# Substitutions in a minibinder against a lysozyme inhibitor

The surface this binder covers is a patch of beta strands and adjoining loops, where a tryptophan lies among arginines and other polar side chains. It belongs to the membrane-bound lysozyme inhibitor of c-type lysozyme from Qipengyuania, and the binder is a helical miniprotein of 83 residues. All structures and binding changes here come from a model's assessment of each variant's predicted interface, and none is measured.

Target sequence: MRLPLAILGLIGLSAIAAPAQATGGFLCKTATGPQIEIALGFGHVPGAPLVGHRLRVDGKLIASHAPQWWLDDKEMRLELTSPDAMKSLLVMRTKRVGYYYDGQVEYDGRTRWVRCKGS

Starting binder sequence: NNFDEDDFLEMFKDYKTPDSQKELVKALLKELVDLLREIESKGSPSEEDKQDVRDLIFMITEAMKRFGISEEEFEELLEEAAA

Predicted starting complex, target first:
């Protein structure tokens, strides 16, 4: 009786699905070229910690690590690296424009305009 | 397929200050310059490259018209974007 309960508790509560984006989620998209999509979730505490991220390029999920980020009322910034943190993949710098954060993303040797919408 | 002209034109409404308007045009010019440099490096444009160039030229032309950016201002922004 005791062993089955412990096993069920561990298995049944795992968050196998991707974590839900926290309030302050953003979806960022480029306009041209291979489409870059970045989904970000920021927490509601001072410093706005990044609690989730996802990078898609041309519809394909690209594994990444996010060592650097920033979000405030004026700007949003992000750096993504390879999962082992050995190679920079993407740098994004945006400023608030209305209800959006717009700016530039650098990926694969190109700089592209990007718009981030709150979700 | 990434680019929708009506959606892009609608976004111009969010750019209410001259500084934000010029920053948008400069960002689009930087994107175009980077694409053209890549095309030159590989020798010829793909069909997707050609469409992207057309889309960027459309975006830049419409932004200049709607924001009232003069030829002199455009030349300054292009110089900055190509630096």
């Amino acid at each position: 009786m005791r062993l089955p309960l412990a096993i069920l508790g561990l298995i049944g509560l795992s968050a196998i699905a991707a974590p839900a984006q926290a309030t302050g989620g953003f979806l960022c998209k480029t306009a041209t070229g291979p489409q870059i999509e970045i989904a970000l979730g920021f927490g509601h505490v001072p410093g706005a910690p990044l609690v989730g991220h996802r990078l898609r390029v041309d519809g394909k999920l690209i594994a990444s690590h996010a060592p650097q980020w920033w979000l405030d009322d004026k700007e949003m910034r992000l750096e993504l690296t390879s999962p082992d943190a050995m190679k920079s993949l993407l740098v994004m710098r945006t400023k608030r424009v209305g209800y959006y954060y717009d700016g530039q993303v650098e990926y694969d040797g190109r700089t592209r305009w990007v718009r981030c919408k709150g979700s | 397929n990434n680019f929708d002209e009506d959606d892009f034109l609608e976004m111009f409404k969010d750019y209410k200050t001259p500084d934000s308007q010029k920053e948008l045009v400069k960002a689009l010019l930087k994107e175009l310059v980077d694409l053209l440099r890549e095309i030159e490096s590989k020798g010829s444009p793909s069909e997707e490259d050609k469409q992207d160039v057309r889309d960027l030229i459309f975006m830049i032309t419409e932004a200049m018209k709607r924001f009232g950016i003069s030829e002199e201002e455009f030349e300054e922004l292009l110089e900055e974007a190509a630096a």

Every substitution is in the binder. Each trial is built on and compared with the reference, the best design so far, which at first is the starting binder.

## 1. What does Y15M do in the binder's loop?

Binder Tyr15, in the loop after helix 1, rests against target Val97 and Asp102 and hydrogen-bonds to the latter. With methionine there, the variant ranks far lower and is dropped. The model cannot place it confidently on the target, perhaps because a flexible chain is a poor stand-in for a flat aromatic ring.

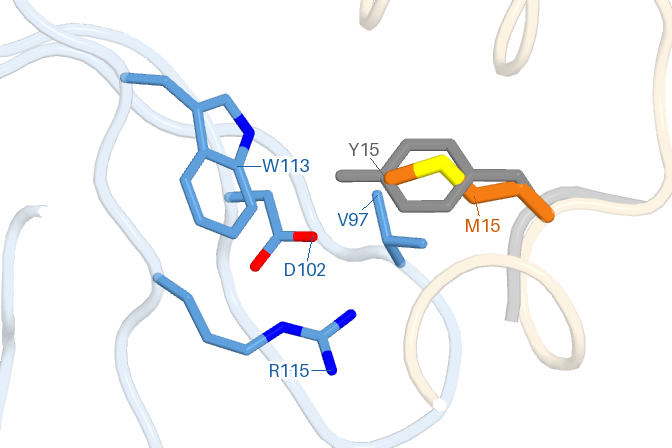
Y15M is laid onto the reference pose near target Val97, Asp102, Trp113 and Arg115, with the old side chain gray, the new one orange and target residues blue. Only one of the repeated predictions is pictured each time, with dashes for its possible hydrogen bonds; the text follows the consensus of the predictions, so the two can differ.

## 2. How does the longer acid of D52E fare?

In helix 3, binder Asp52 touches target Thr32 and hydrogen-bonds to the backbone of Gly33. Predicted affinity decreases sharply, so the reference stands. The glutamate contacts both residues and gains a salt bridge to target Arg110, but lacks the backbone bond. This target loop may suit the shorter reach of aspartate.

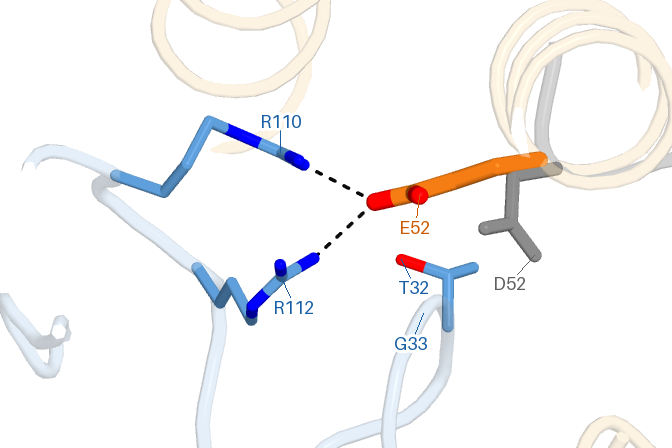
D52E is shown with target Thr32, Gly33, Arg110 and Arg112.

## 3. What about the same exchange in helix 1, D7E?

Binder Asp7 has no consistent contact with the target. The substitution is predicted to be helpful, and this variant becomes the reference. Glutamate finds no lasting partner here either, so the contacts leave the gain unexplained.

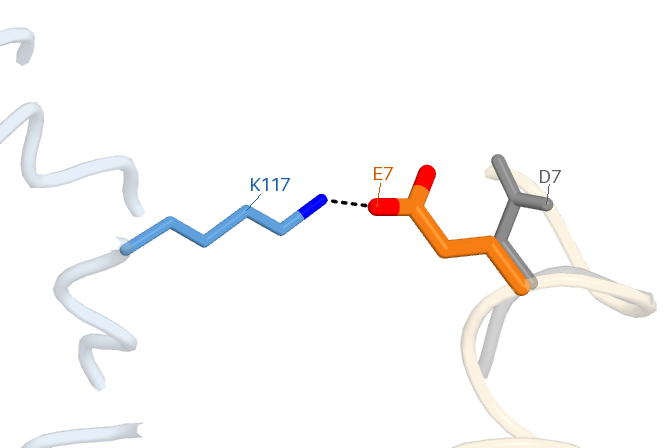
D7E appears with target Lys117.

## 4. What follows from L24F/Q51E?

Binder Leu24, in helix 2, lies against target Trp113, while Gln51 in helix 3 has no regular target partner. The pair ranks much worse and is set aside. Phenylalanine still meets Trp113, the glutamate stays unengaged, and binder Leu35 loses touch with target Arg110. The bulkier ring may displace helix 2, although either substitution could be responsible.

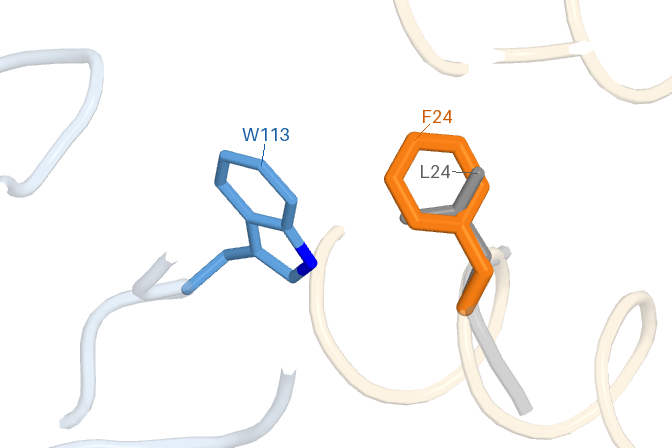
L24F is drawn beside target Trp113.

## 5. How does the design respond to Y15F/L56A?

Binder Tyr15 contacts target Val97 and hydrogen-bonds to Asp102, and Leu56 in helix 3 leans on target Thr32. Together the substitutions are predicted to be very harmful, and neither is kept. No reliable binding arrangement emerges. One change removes a hydroxyl and the other a nonpolar branch, and this trial alone cannot separate their effects.

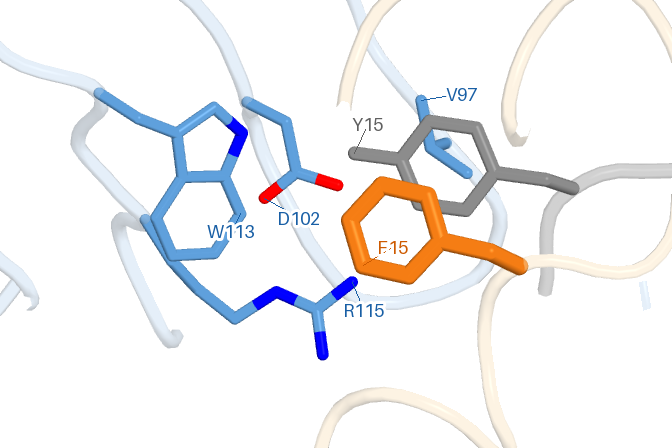
Y15F is shown among target Val97, Asp102, Trp113 and Arg115.

## 6. What happens when E31Y puts a ring on helix 2?

Binder Glu31 lies against target Arg112 and hydrogen-bonds to Thr32 and the backbone of Trp113. The variant ranks far lower, leaving the reference unchanged.

Tyrosine instead bonds to target Gln104 and touches Thr111 and Trp113. Binder Glu48 and Asp49 gain salt bridges to target Arg112 and Arg110, respectively, but binder Lys42 approaches the like-charged Arg110, and binder Ala27, Lys30 and Asp34 each lose a contact. The new pairings apparently cannot replace the polar network around the glutamate.

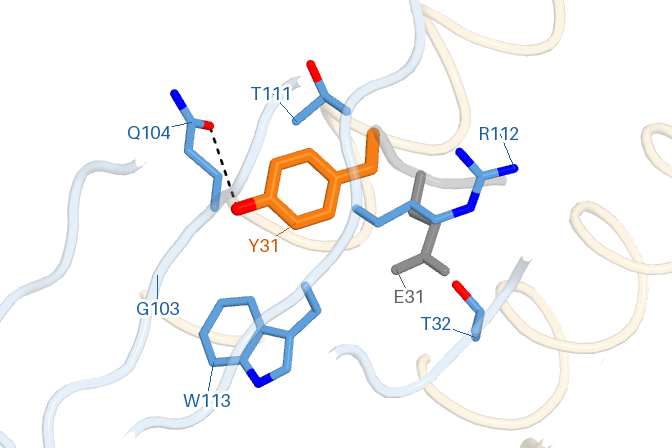
E31Y appears with target Thr32, Gln104, Thr111, Arg112 and Trp113.

## 7. What is the effect of removing a charge with D14M?

Binder Asp14, in helix 1, sits against target Tyr100 and forms a salt bridge with Arg115. Predicted affinity decreases steeply, and aspartate stays. The model gives no trustworthy placement for this variant. A likely cause is that neutral methionine offers the arginine no opposite charge.

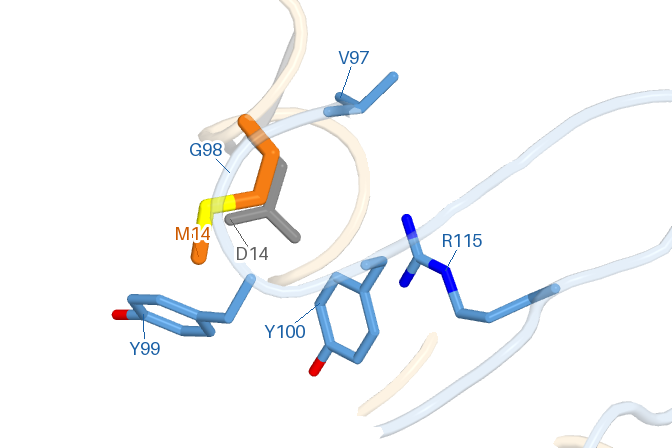
D14M is drawn with target Val97, Gly98, Tyr99, Tyr100 and Arg115.

## 8. Where does D55P rank?

Binder Asp55, in helix 3, only grazes target Thr32. The proline variant ranks worse and is not carried forward. Proline settles against Thr32 and binder Phe8 reaches target Trp113, but binder Asp52 loses its contact with Thr32. Proline lacks the backbone amide hydrogen that helices use for bonding, so it may distort this one.

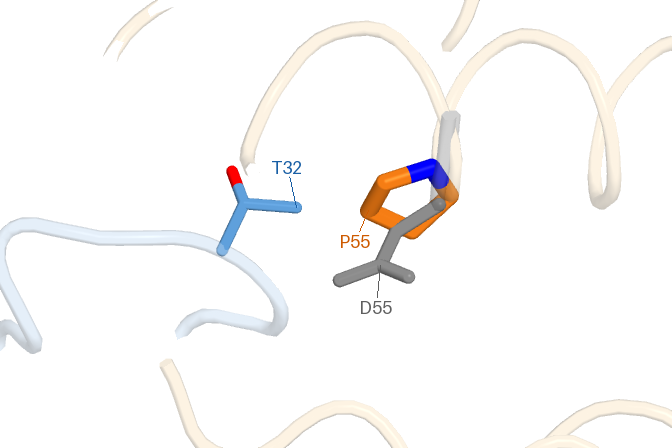
D55P is shown next to target Thr32.

## 9. What does A27T change?

The small side chain of binder Ala27, in helix 2, touches target Gln104. Predicted affinity increases, and A27T joins D7E in the reference. Threonine keeps that contact, adds a hydrogen bond to Gln104 and reaches target Trp113, which also gains a hydrogen bond from binder Tyr15. Having both a hydroxyl and a methyl group probably suits a spot between an amide and an aromatic ring.

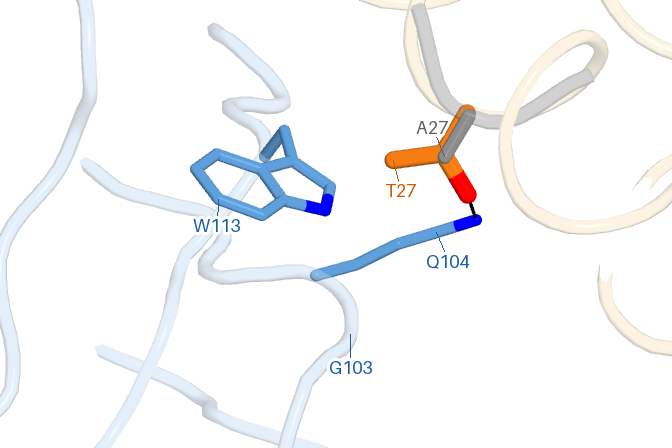
A27T appears with target Gly103, Gln104 and Trp113.

## 10. How does the branched side chain of D14L compare?

Binder Asp14 now contacts target Val97 and Tyr100 while pairing with Arg115. Leucine is predicted to be harmful and is not adopted. It preserves the Val97 and Tyr100 contacts but cannot make the salt bridge. Binder Tyr15 also loses its bond to target Trp113, and binder Glu31 and Asp34 each lose a contact with target Thr111. As with methionine, the missing charge seems to matter.

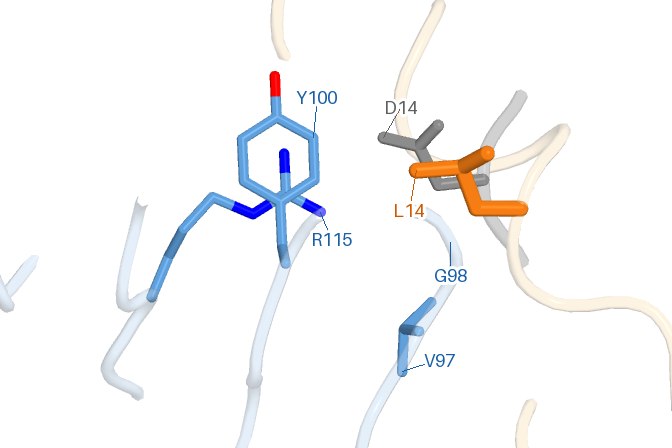
D14L is shown with target Val97, Gly98, Tyr100 and Arg115.

## 11. What does Y15M do in the current reference?

Binder Tyr15 touches target Val97 and now hydrogen-bonds to both Asp102 and Trp113. Methionine again ranks far worse, so tyrosine remains. The complex is once more too uncertain for its contacts to be read, suggesting that D7E and A27T cannot make up for losing the aromatic side chain.

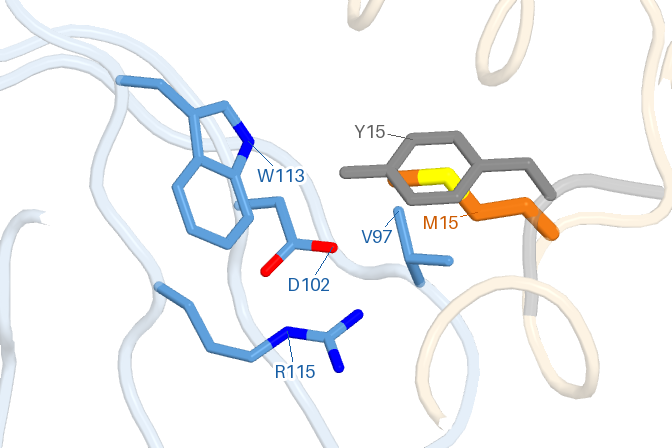
Y15M is drawn among target Val97, Asp102, Trp113 and Arg115.

## 12. What comes of E31W?

Binder Glu31 hydrogen-bonds to target Thr32 and the Trp113 backbone, touches Thr111 and forms a salt bridge with Arg112. Predicted affinity decreases greatly, and the reference holds.

The new tryptophan lies along target residues Thr111 to Trp113 and bonds to the Thr111 backbone, but the binder shifts position. Its Phe3 meets target Thr32 and its Glu48 pairs with Arg110. Meanwhile, binder Tyr15 and Thr27 lose their bonds to target Trp113 and Gln104, and binder Glu7 loses a salt bridge that it makes to target Lys117 in this reference. Like tyrosine, tryptophan seems unable to reproduce the acid's polar contacts.

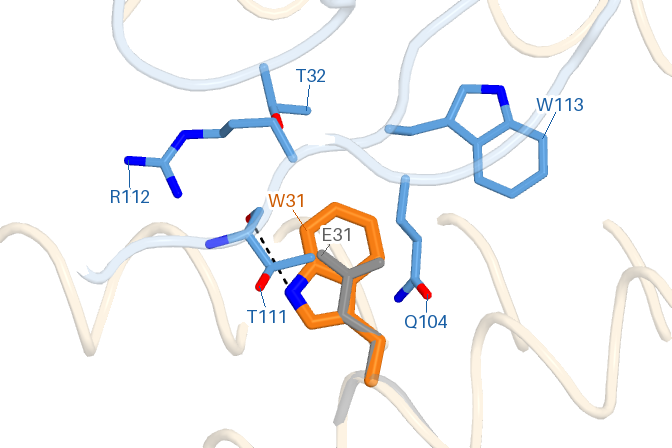
E31W is shown with target Thr32, Gln104, Thr111, Arg112 and Trp113, the reference binder laid onto the variant's pose.

## 13. How do the smaller side chains of M11A/F12L perform?

In helix 1, binder Met11 rests on target Trp113, while binder Phe12 has no persistent target contact. The pair ranks higher, and both substitutions enter the reference.

Alanine just brushes target Trp113 and Arg115, and leucine makes no regular contact. Binder Met59 now reaches Trp113 and binder Phe3 meets target Ala31, though binder Asp52 loses touch with Thr32. Less bulk may let the helices settle differently around the tryptophan, but neither substitution can be credited alone.

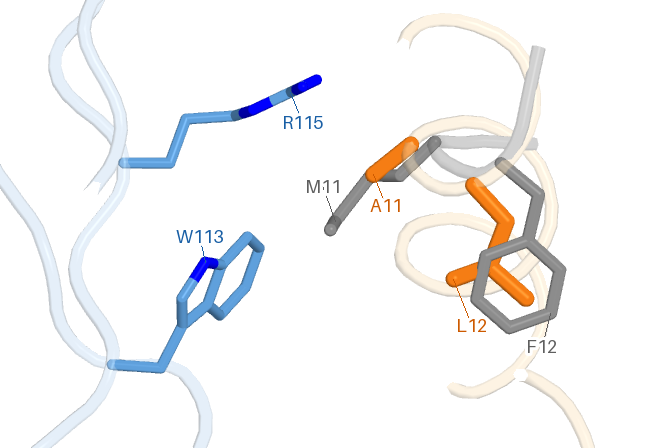
M11A/F12L appears with target Trp113 and Arg115.

## 14. What does Y15F do by itself?

Binder Tyr15 lies against target Val97 and Asp102, with hydrogen bonds to Asp102 and Trp113. The substitution is predicted to be harmless, ranking about level with the reference, which stays. Phenylalanine retains the packing without either bond, implying that the ring matters more than the hydroxyl. That casts suspicion on L56A in trial 5, although the reference has changed since then.

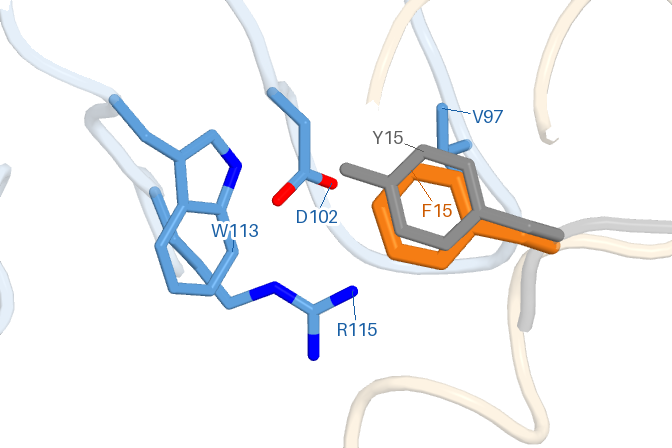
Y15F is drawn with target Val97, Asp102, Trp113 and Arg115.

## 15. How does E7Y affect the interface?

In this reference, binder Glu7 in helix 1 makes only glancing contact with target Lys117. The variant ranks lower, so glutamate is retained.

Tyrosine touches target Lys29, Ala31, Trp113 and Arg115, bonding to the backbones of Lys29 and Arg115, and binder Asp4 and Ala11 also gain contacts. However, binder Glu31 loses its salt bridge to target Arg112, Leu35 its contact with Arg110, and Asp52 its bond to Gly33. The gains around helix 1 may come at the expense of more valuable interactions on helices 2 and 3.

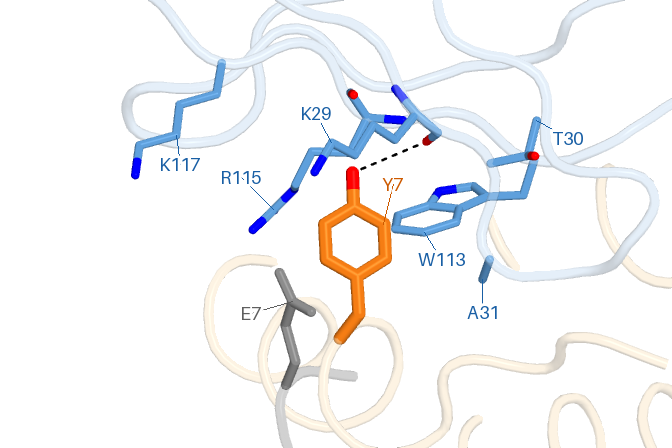
E7Y is shown with target Lys29, Ala31, Trp113, Arg115 and Lys117.

## 16. What is the result of L24M?

Binder Leu24, in helix 2, sits against target Trp113. Predicted affinity is essentially unchanged, and the reference keeps leucine. Methionine covers the same tryptophan, although binder Thr27 loses its bond to target Gln104 and binder Met59 leaves Trp113. A flexible nonpolar chain of similar size appears to serve about as well.

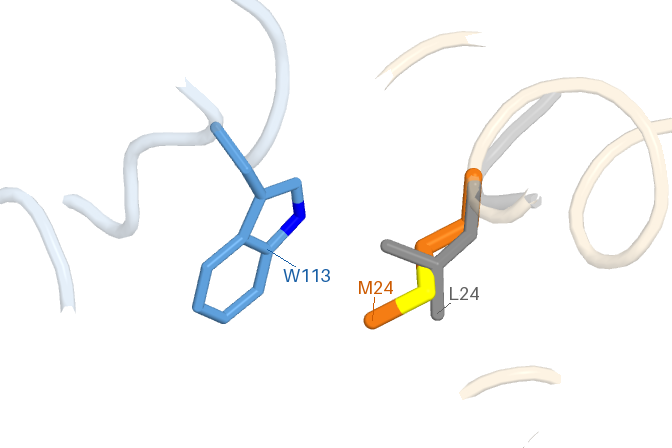
L24M appears beside target Trp113.

## Which design ranks highest overall?

The design from trial 13, carrying D7E/M11A/F12L/A27T, ranks far better than the start, and its interface is predicted with confidence.

Final binder sequence: NNFDEDEFLEALKDYKTPDSQKELVKTLLKELVDLLREIESKGSPSEEDKQDVRDLIFMITEAMKRFGISEEEFEELLEEAAA

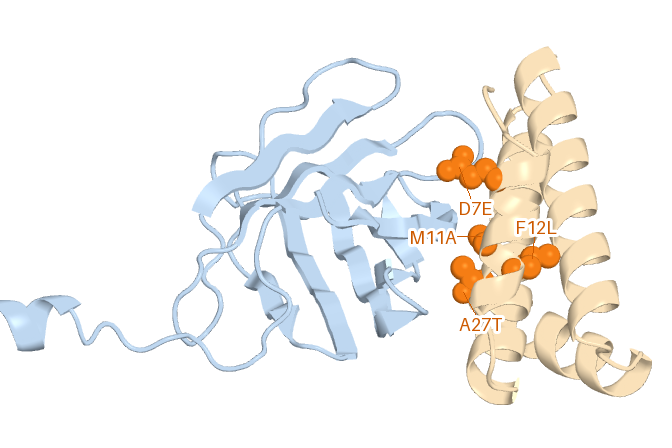
The whole final complex shows the target in pale blue and the binder in pale orange, with the side chains of D7E/M11A/F12L/A27T as orange spheres.

## What does this target want from a binder?

The predictions favor nonpolar cover for target Trp113, supplied by binder Phe8, Leu24, Leu28 and Met59, with methionine also tolerated at position 24. Binder position 27 benefits from threonine, which meets both target Trp113 and Gln104. Binder position 15 calls for an aromatic ring against target Val97 and Asp102, and in the final design its hydroxyl appears optional.

Around this center, the predictions favor well-placed acids: binder Asp14 facing target Arg115, Glu31 linking target Thr32, Arg112 and the Trp113 backbone, and the short Asp52 at the backbone of target Gly33. Binder Asp34 and Glu38 engage target Thr111 and Arg110, though no trial varies them. In helix 1, Glu7 and the Ala11/Leu12 pair are preferred despite little direct contact.

The models disfavor nonpolar replacements for binder Asp14, methionine at 15, large rings at 31, a longer acid at 52 and proline at 55, as well as the pairs L24F/Q51E and Y15F/L56A. As tyrosine at position 7 illustrates, new contacts need not raise predicted affinity when established ones are lost along the way.